Side-chain replacements in an antibody Fv directed at a mycobacterial DUF732 protein

An aspartate offers its carboxylate from a helix of the DUF732 domain-containing protein of the Mycobacterium ulcerans group, next to a stretch of surface rich in alanine. This protein is the target, and the binder is an antibody Fv. All structures and outcomes here come from computation, and no affinity has been measured.

Target sequence: MPTHDAFLVALGKAGITYPDAARAIAAAKWICQQVNNGTQTVDVVKQVQSSNSGLQEDGAAKFTAIAANAYCPAILSGHGANPPG

Starting design: VH: EVQLQESGPSLVKPSQTLSLTCSVTGDSITSNDWSWIRKFPGNKLEYMGYITDDGFTVYHPSLKSRISITRDTSKNQYYLQLNSVTTEDTATYYCARSSLSYWGQGTSVTVSS VL: DIVLTQSPATLSVTPGDSVSLSCRASQSVGIFLHWYQQKSHESPRLLIKYIFVLNSGIPSRFSGSGSGTDFTLSINSVETEDFGMYFCQQSEEEPYTFGGGTKLEIK

Folding the sequences together gives this model.
């Protein structure tokens, strides 16, 4: 299954709405770049929330984790560029 | 700032009904989901159930026959009612916003004759 | 019900040590695994949500990792304020469940 389809299905199952698939995928890739570059997760979540006025903090955190699981799963296991967290 | 505070009796006799109140300030109870959690002696936590922003309830299956979670939106409060208590219901009871980032201080309830 | 098994039950350490606490789920919980700290006479405090996302106001010495059924909470250089109970919790499937806890205590 293509990664993009699995990602969008996971968002739907989690009750996260998005304006369109391309924007959701771009945000997910941006999240992976930020975490791999050493940005703290609390700051990444804050940025996701500020860029999506319809998401509360919990929704932004959930989106961030779904994105990482789909596009940069090494971060979840601690094998990314920086320690998890 | 969201704050939650539990209130109710600290001692209840077996077979009676335990009734607790959670008073919420800093948020409207109609804009989030609200939970009851309890901690038994021995540090075991149980997620008892929650009430949604539109008033729908979800309960732990083992409690479903005895539990009721309700709310009063005009008072910004929600409630736990647990019927037919036994000594096994002795615990510290917490109210929490369902994302569990905000908790009350907890209230200790002993069920004893 | 999804059973979360935490190990060890007790972990004795000296301040400055780095530690890892384990949580294993009886079936996959996806990303829906969260970590709480509870000190004596206090309410639980959310540390980590969705495996690795640090809650606002939590020190960066706390981190989370894992996937599938195996999850880890790590504390880099334990401070005296970190001693207490640690619980994992899943929100993948109702009823939501907590692990049995790990007690972190001074050696």
């Amino acid at each position: 299954m293509p990664t993009h389809d699995a990602f969008l299905v996971a968002l739907g199952k989690a009750g996260i709405t998005y304006p369109d698939a391309a924007r959701a995928i771009a945000a997910a890739k941006w999240i992976c770049q930020q975490v791999n570059n050493g940005t703290q997760t609390v700051d990444v979540v804050k940025q996701v929330q500020s860029s999506n006025s319809g998401l509360q903090e919990d929704g932004a955190a959930k989106f961030t984790a779904i994105a990482a699981n789909a596009y940069c799963p090494a971060i979840l296991s601690g094998h990314g560029a920086n320690p998890p967290g | 700032e969201v704050q939650l505070q539990e209130s109710g009796p600290s001692l209840v006799k077996p077979s009676q009904t335990l009734s607790l109140t959670c008073s919420v300030t800093g948020d409207s109870i109609t804009s989030n989901d609200w939970s009851w959690i309890r901690k038994f002696p021995g540090n075991k936590l149980e997620y008892m159930g929650y009430i949604t922003d539109d008033g729908f309830t979800v309960y732990h299956p083992s409690l479903k026959s005895r539990i009721s979670i309700t709310r009063d939106t005009s008072k910004n409060q929600y409630y736990l009612q647990l019927n037919s208590v036994t000594t096994e219901d002795t615990a510290t009871y917490y109210c929490a916003r369902s994302s569990l980032s905000y908790w009350g201080q907890g209230t200790s309830v002993t069920v004893s004759s | 019900d999804i059973v979360l098994t935490q190990s060890p039950a007790t972990l004795s350490v000296t301040p400055g040590d780095s530690v890892s606490l384990s949580c294993r789920a009886s079936q996959s919980v996806g990303i829906f695994l969260h970590w709480y700290q509870q000190k004596s006479h206090e309410s639980p405090r959310l540390l980590i949500k969705y495996i690795f996302v640090l809650n606002s106001g939590i020190p960066s010495r706390f981190s989370g990792s894992g996937s599938g059924t195996d999850f880890t909470l790590s504390i880099n250089s334990v401070e005296t304020e970190d001693f207490g109970m640690y619980f994992c919790q899943q929100s993948e499937e109702e009823p939501y469940t907590f692990g049995g806890g790990t007690k972190l205590e001074i050696k």

Numbering runs sequentially along each chain and follows no antibody convention. Initially, light-chain Tyr50 hydrogen-bonds to that aspartate, target Asp58, while light-chain Phe52 rests on a largely nonpolar patch nearby. The heavy chain contributes only Ser99, also against Asp58.

When light-chain Y50W is modeled, the complex is greatly destabilized. Besides bonding to target Asp58, the tyrosine lies against Ala61, Lys62 and Ala65. Tryptophan yields no reliable bound arrangement, perhaps because its larger ring cannot fit this surface while presenting a donor to the aspartate.

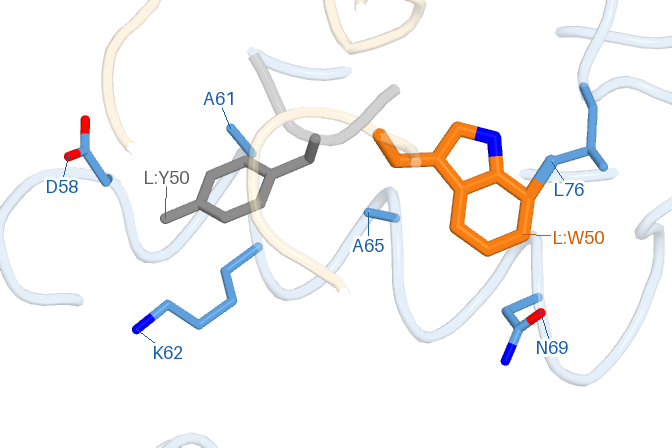
Light-chain Y50W near target Asp58, Ala61, Lys62 and Ala65, with the old side chain gray, the new one orange and target residues blue. Throughout, dashed lines are the polar contacts of just the one model drawn; the discussion ignores those that don't recur across predictions.

With light-chain I31V/F32Y, predicted binding improves over the starting design, and both replacements are kept. Valine touches target Ala65, Ile66 and Asn69, as isoleucine did, and tyrosine takes over the phenylalanine's contact with Lys62. The unchanged contacts do not explain the gain, and neither replacement can be credited alone.

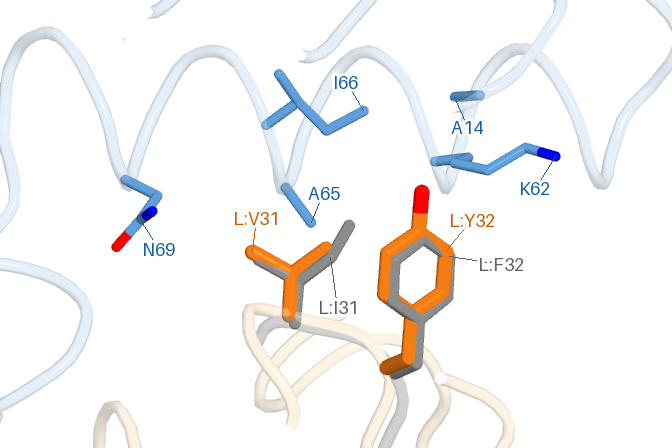
Light-chain I31V/F32Y beside target Lys62, Ala65, Ile66 and Asn69.

Once light-chain Y50N is made, the binder is expected to grip the target far more loosely than the best design so far. No dependable pose emerges. Asparagine can donate a hydrogen bond, but is probably too short to reach target Asp58 and cover the neighboring alanines as tyrosine does.

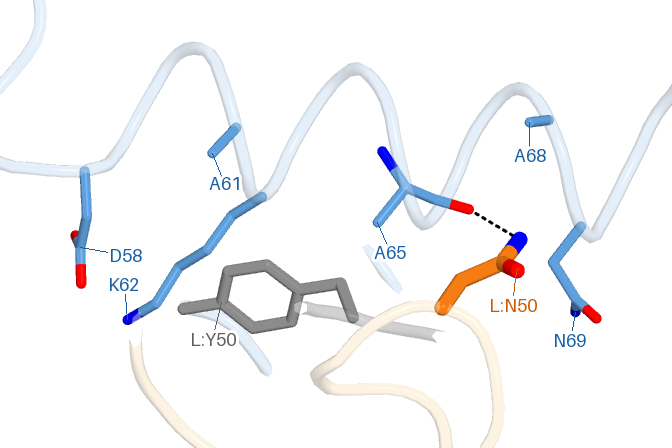
Light-chain Y50N with target Asp58, Ala61, Lys62 and Ala65.

Light-chain Y50Q is likely to be highly detrimental to binding. Glutamine extends the amide by one carbon, yet the binder's placement is again uncertain. A polar tip apparently cannot substitute for a ring lying along the target helix.

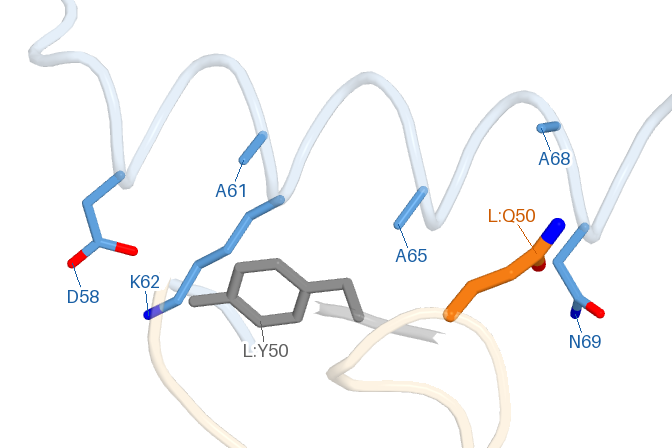
Light-chain Y50Q among target Asp58, Ala61, Lys62 and Ala65.

Modeling light-chain K49Y/Y50L strongly destabilizes the complex. Lys49 had touched target Ala61, and Tyr50 had bonded to Asp58, which a leucine side chain cannot do. No credible pose remains. Losing Tyr50 could suffice, given the earlier variants, so the effect of K49Y is unknown.

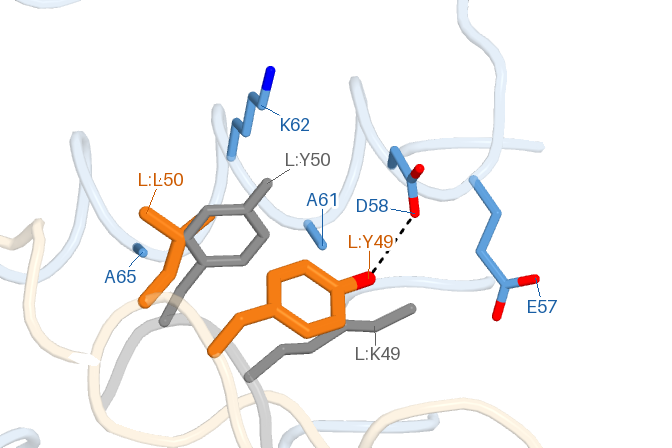
Light-chain K49Y/Y50L near target Glu57, Asp58, Ala61, Lys62 and Ala65.

For light-chain G30E, computed binding improves, and the variant becomes the best design so far. The glycine in CDR-L1 made no consistent contact, whereas glutamate forms a salt bridge with target Lys13. The gain plausibly comes from adding a charge pair where there was no contact to sacrifice.

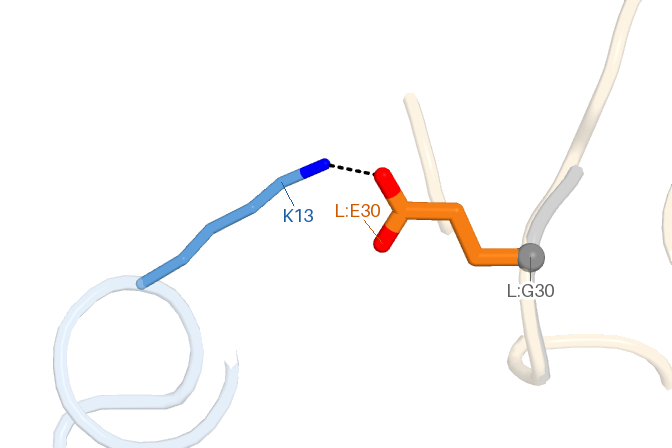
Light-chain G30E and target Lys13.

After light-chain F52L, the binder is predicted to hold the target more loosely than the best design so far. The CDR-L2 phenylalanine spans target Thr41, Thr64, Ala65, Ala68, Ile75 and Leu76. Leucine keeps Ala65 and makes a backbone hydrogen bond to Thr41, while light-chain Val53 picks up target Val45. These additions seem insufficient to repay the lost nonpolar coverage.

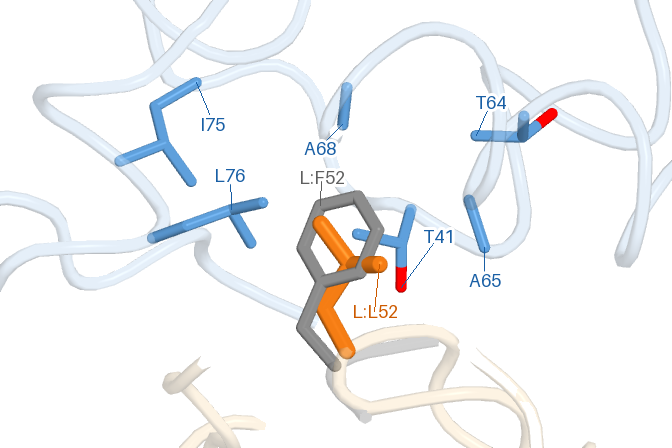
Light-chain F52L against target Thr41, Thr64, Ala65, Ala68, Ile75 and Leu76.

Light-chain V53I is probably neutral for binding, and is not carried forward. Valine touches target Ala61, and the longer isoleucine also reaches Val45 and Thr64. Light-chain Phe52 meanwhile loses Thr64, so the added bulk may partly just redistribute contact between neighbors.

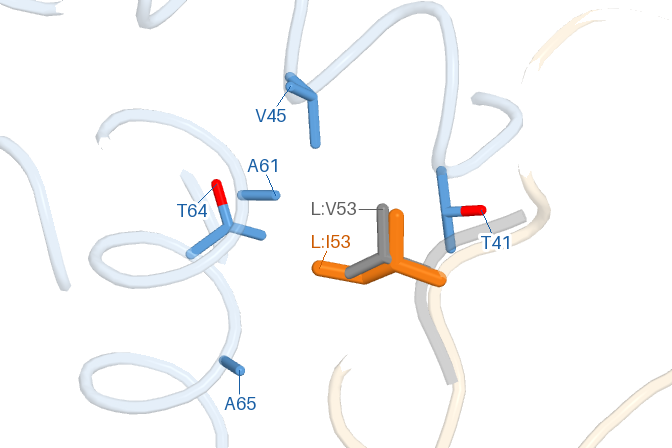
Light-chain V53I with target Val45, Ala61 and Thr64.

When light-chain E30G/Y96W is modeled, the complex is destabilized. Returning to glycine removes the salt bridge with target Lys13, and light-chain Phe52 loses Thr64. Neither residue at position 96, in CDR-L3, consistently touches the target. The result agrees with the earlier benefit of Glu30, although an indirect effect of the tryptophan cannot be excluded.

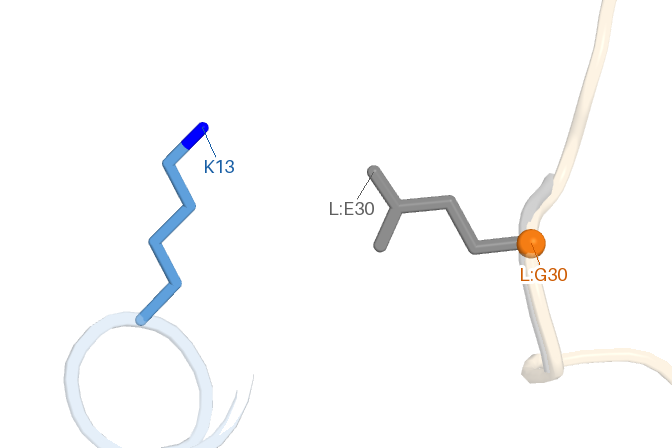
Light-chain E30G and target Lys13.

With light-chain L54S, predicted binding improves on the best design so far, and the serine is retained. Both leucine and serine hydrogen-bond to target Thr41 through the backbone, so their contacts leave the gain unexplained. A small polar side chain may simply be easier to accommodate here.

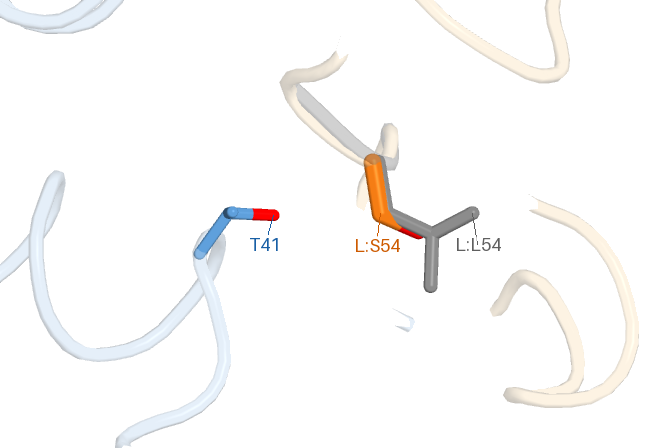
Light-chain L54S beside target Thr41.

Once light-chain F52L is made in this Ser54 background, the modeled grip loosens. Phenylalanine now reaches target Pro84 as well, whereas leucine touches only Thr41, Ala65 and Leu76, with a backbone hydrogen bond to Thr41. Light-chain Lys49 gains a salt bridge to Asp58 and Val53 a contact with Val45, but light-chain Ser65 leaves Ser77. Again, scattered gains do not appear to replace the broad ring.

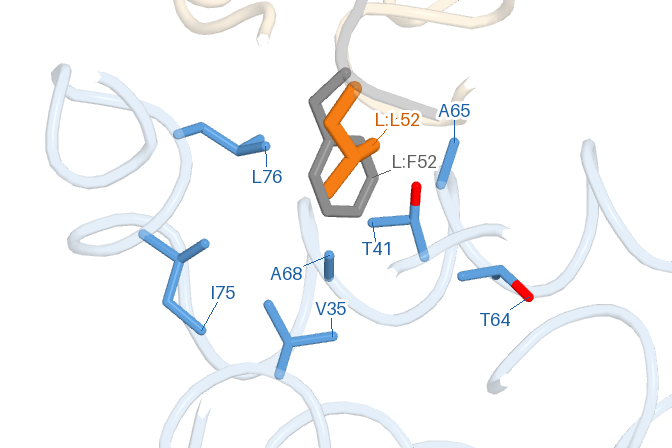
Light-chain F52L in the Ser54 background, with target Thr41, Thr64, Ala65, Ala68, Ile75 and Leu76.

Light-chain S56G is likely neutral relative to the best design so far, which stays unchanged. Serine and glycine both only graze target Val42, so removing the side chain presumably costs little.

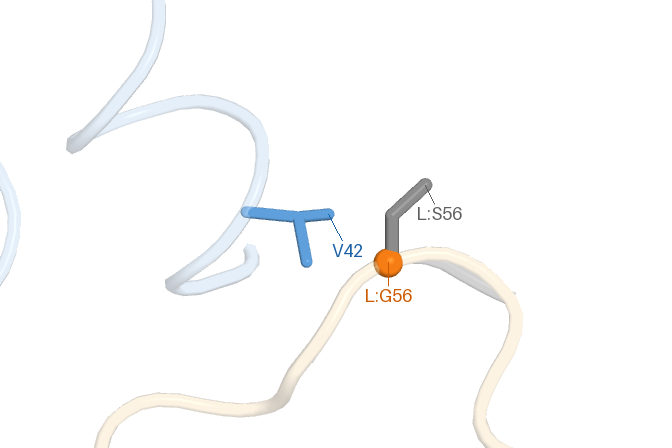
Light-chain S56G near target Val42.

In the model, light-chain Y50K severely destabilizes the complex. Lysine could in principle pair with target Asp58, but no trustworthy pose is found. Its flexible chain lacks the tyrosine's flat face and would bring a positive charge near target Lys62, either of which may matter.

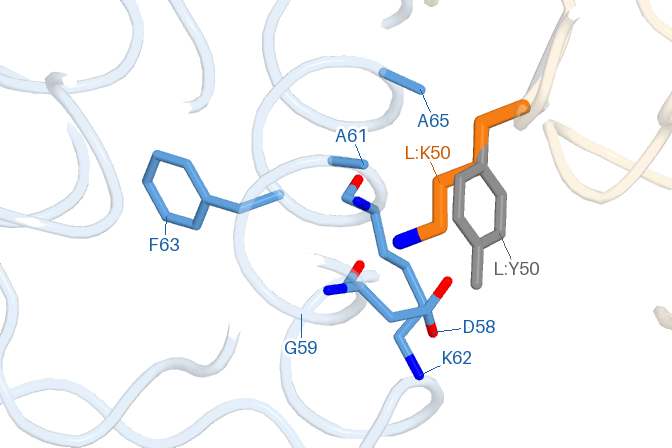
Light-chain Y50K laid onto the earlier design's pose, with target Asp58, Ala61, Lys62 and Ala65.

With light-chain F52H, computed binding deteriorates sharply. Of the patch that phenylalanine covered, histidine packs only against target Ile75, alongside a backbone hydrogen bond to Thr41. Light-chain Val53 and Ser65 also lose their contacts with Ala61 and Ser77, respectively. A smaller, polar ring seems to suit this surface even less than leucine, suggesting that both size and hydrophobicity count.

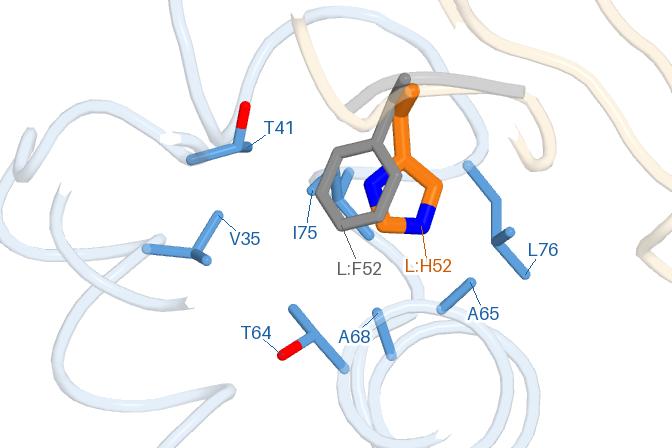
Light-chain F52H against target Thr41, Ala65, Ala68, Ile75 and Leu76.

After light-chain Y32D, the binder is expected to grip about as tightly as the best design so far, and the tyrosine stays. Packing against target Lys62 gives way to a salt bridge with it, while light-chain Ser65 loses Ser77. Unlike the charge pair at position 30, this one displaces an existing contact, which may be why it brings no net gain.

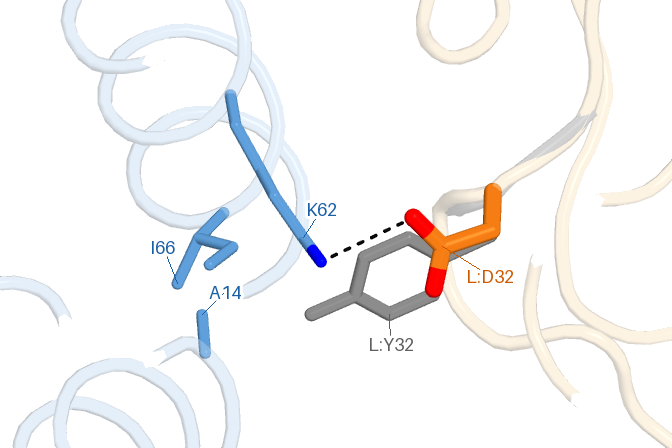
Light-chain Y32D beside target Ala14, Lys62 and Ile66.

Light-chain S54W is likely to be very detrimental to binding. Tryptophan touches target Pro83, but the backbone hydrogen bond to Thr41 disappears, as does the contact of light-chain Phe52 with Pro84. Light-chain Lys49 gains a salt bridge to Asp58, without rescuing the variant. The bulky ring probably disturbs the seating of the backbone that both leucine and serine allow.

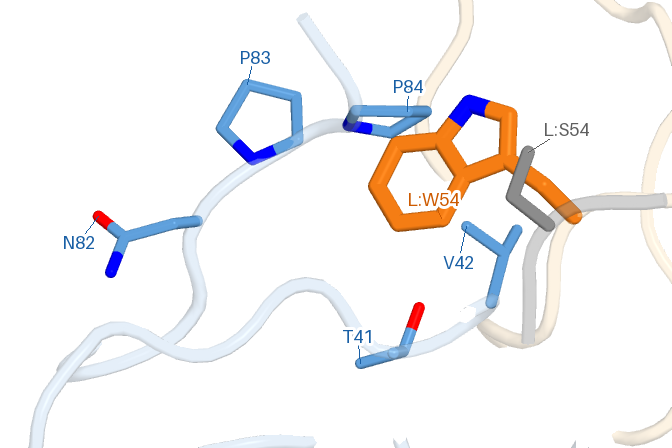
Light-chain S54W with target Thr41, Pro83 and Pro84.

The best design overall carries light-chain G30E/I31V/F32Y/L54S. It is predicted to bind far better than the starting design, through a confidently modeled interface.

Final design: VH: EVQLQESGPSLVKPSQTLSLTCSVTGDSITSNDWSWIRKFPGNKLEYMGYITDDGFTVYHPSLKSRISITRDTSKNQYYLQLNSVTTEDTATYYCARSSLSYWGQGTSVTVSS VL: DIVLTQSPATLSVTPGDSVSLSCRASQSVEVYLHWYQQKSHESPRLLIKYIFVSNSGIPSRFSGSGSGTDFTLSINSVETEDFGMYFCQQSEEEPYTFGGGTKLEIK

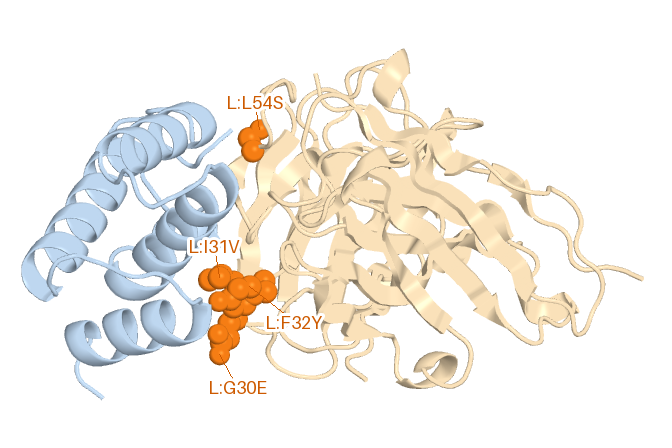
The whole final complex, with the target pale blue, the binder pale orange and side chains that differ from the start as orange spheres.

The predictions favor an interface carried by the light chain and centered on two aromatic residues of CDR-L2. Position 50 calls for tyrosine, which bonds to target Asp58 while covering Ala61, Lys62 and Ala65. Position 52 calls for a broad nonpolar ring, here phenylalanine, over the patch around target Ala68, Ile75 and Leu76. An acidic residue is favored at position 30, where it joins light-chain Glu92 in pairing with target Lys13. Position 54 does best with a small side chain and its backbone bond to target Thr41 intact. Supporting contacts in the final model include light-chain Val31 against target Ala65 and Asn69, the salt bridge from light-chain Lys49 to target Glu57, and the backbone bond from light-chain Gly66 to target Leu76.

Light-chain positions 32, 53 and 56 tolerate the alternatives tried, with contact to target Lys62 possible through either a ring or a carboxylate. The predictions argue against replacing light-chain Tyr50, making position 52 smaller or more polar, and putting a bulky ring at position 54, even when such changes create new contacts elsewhere.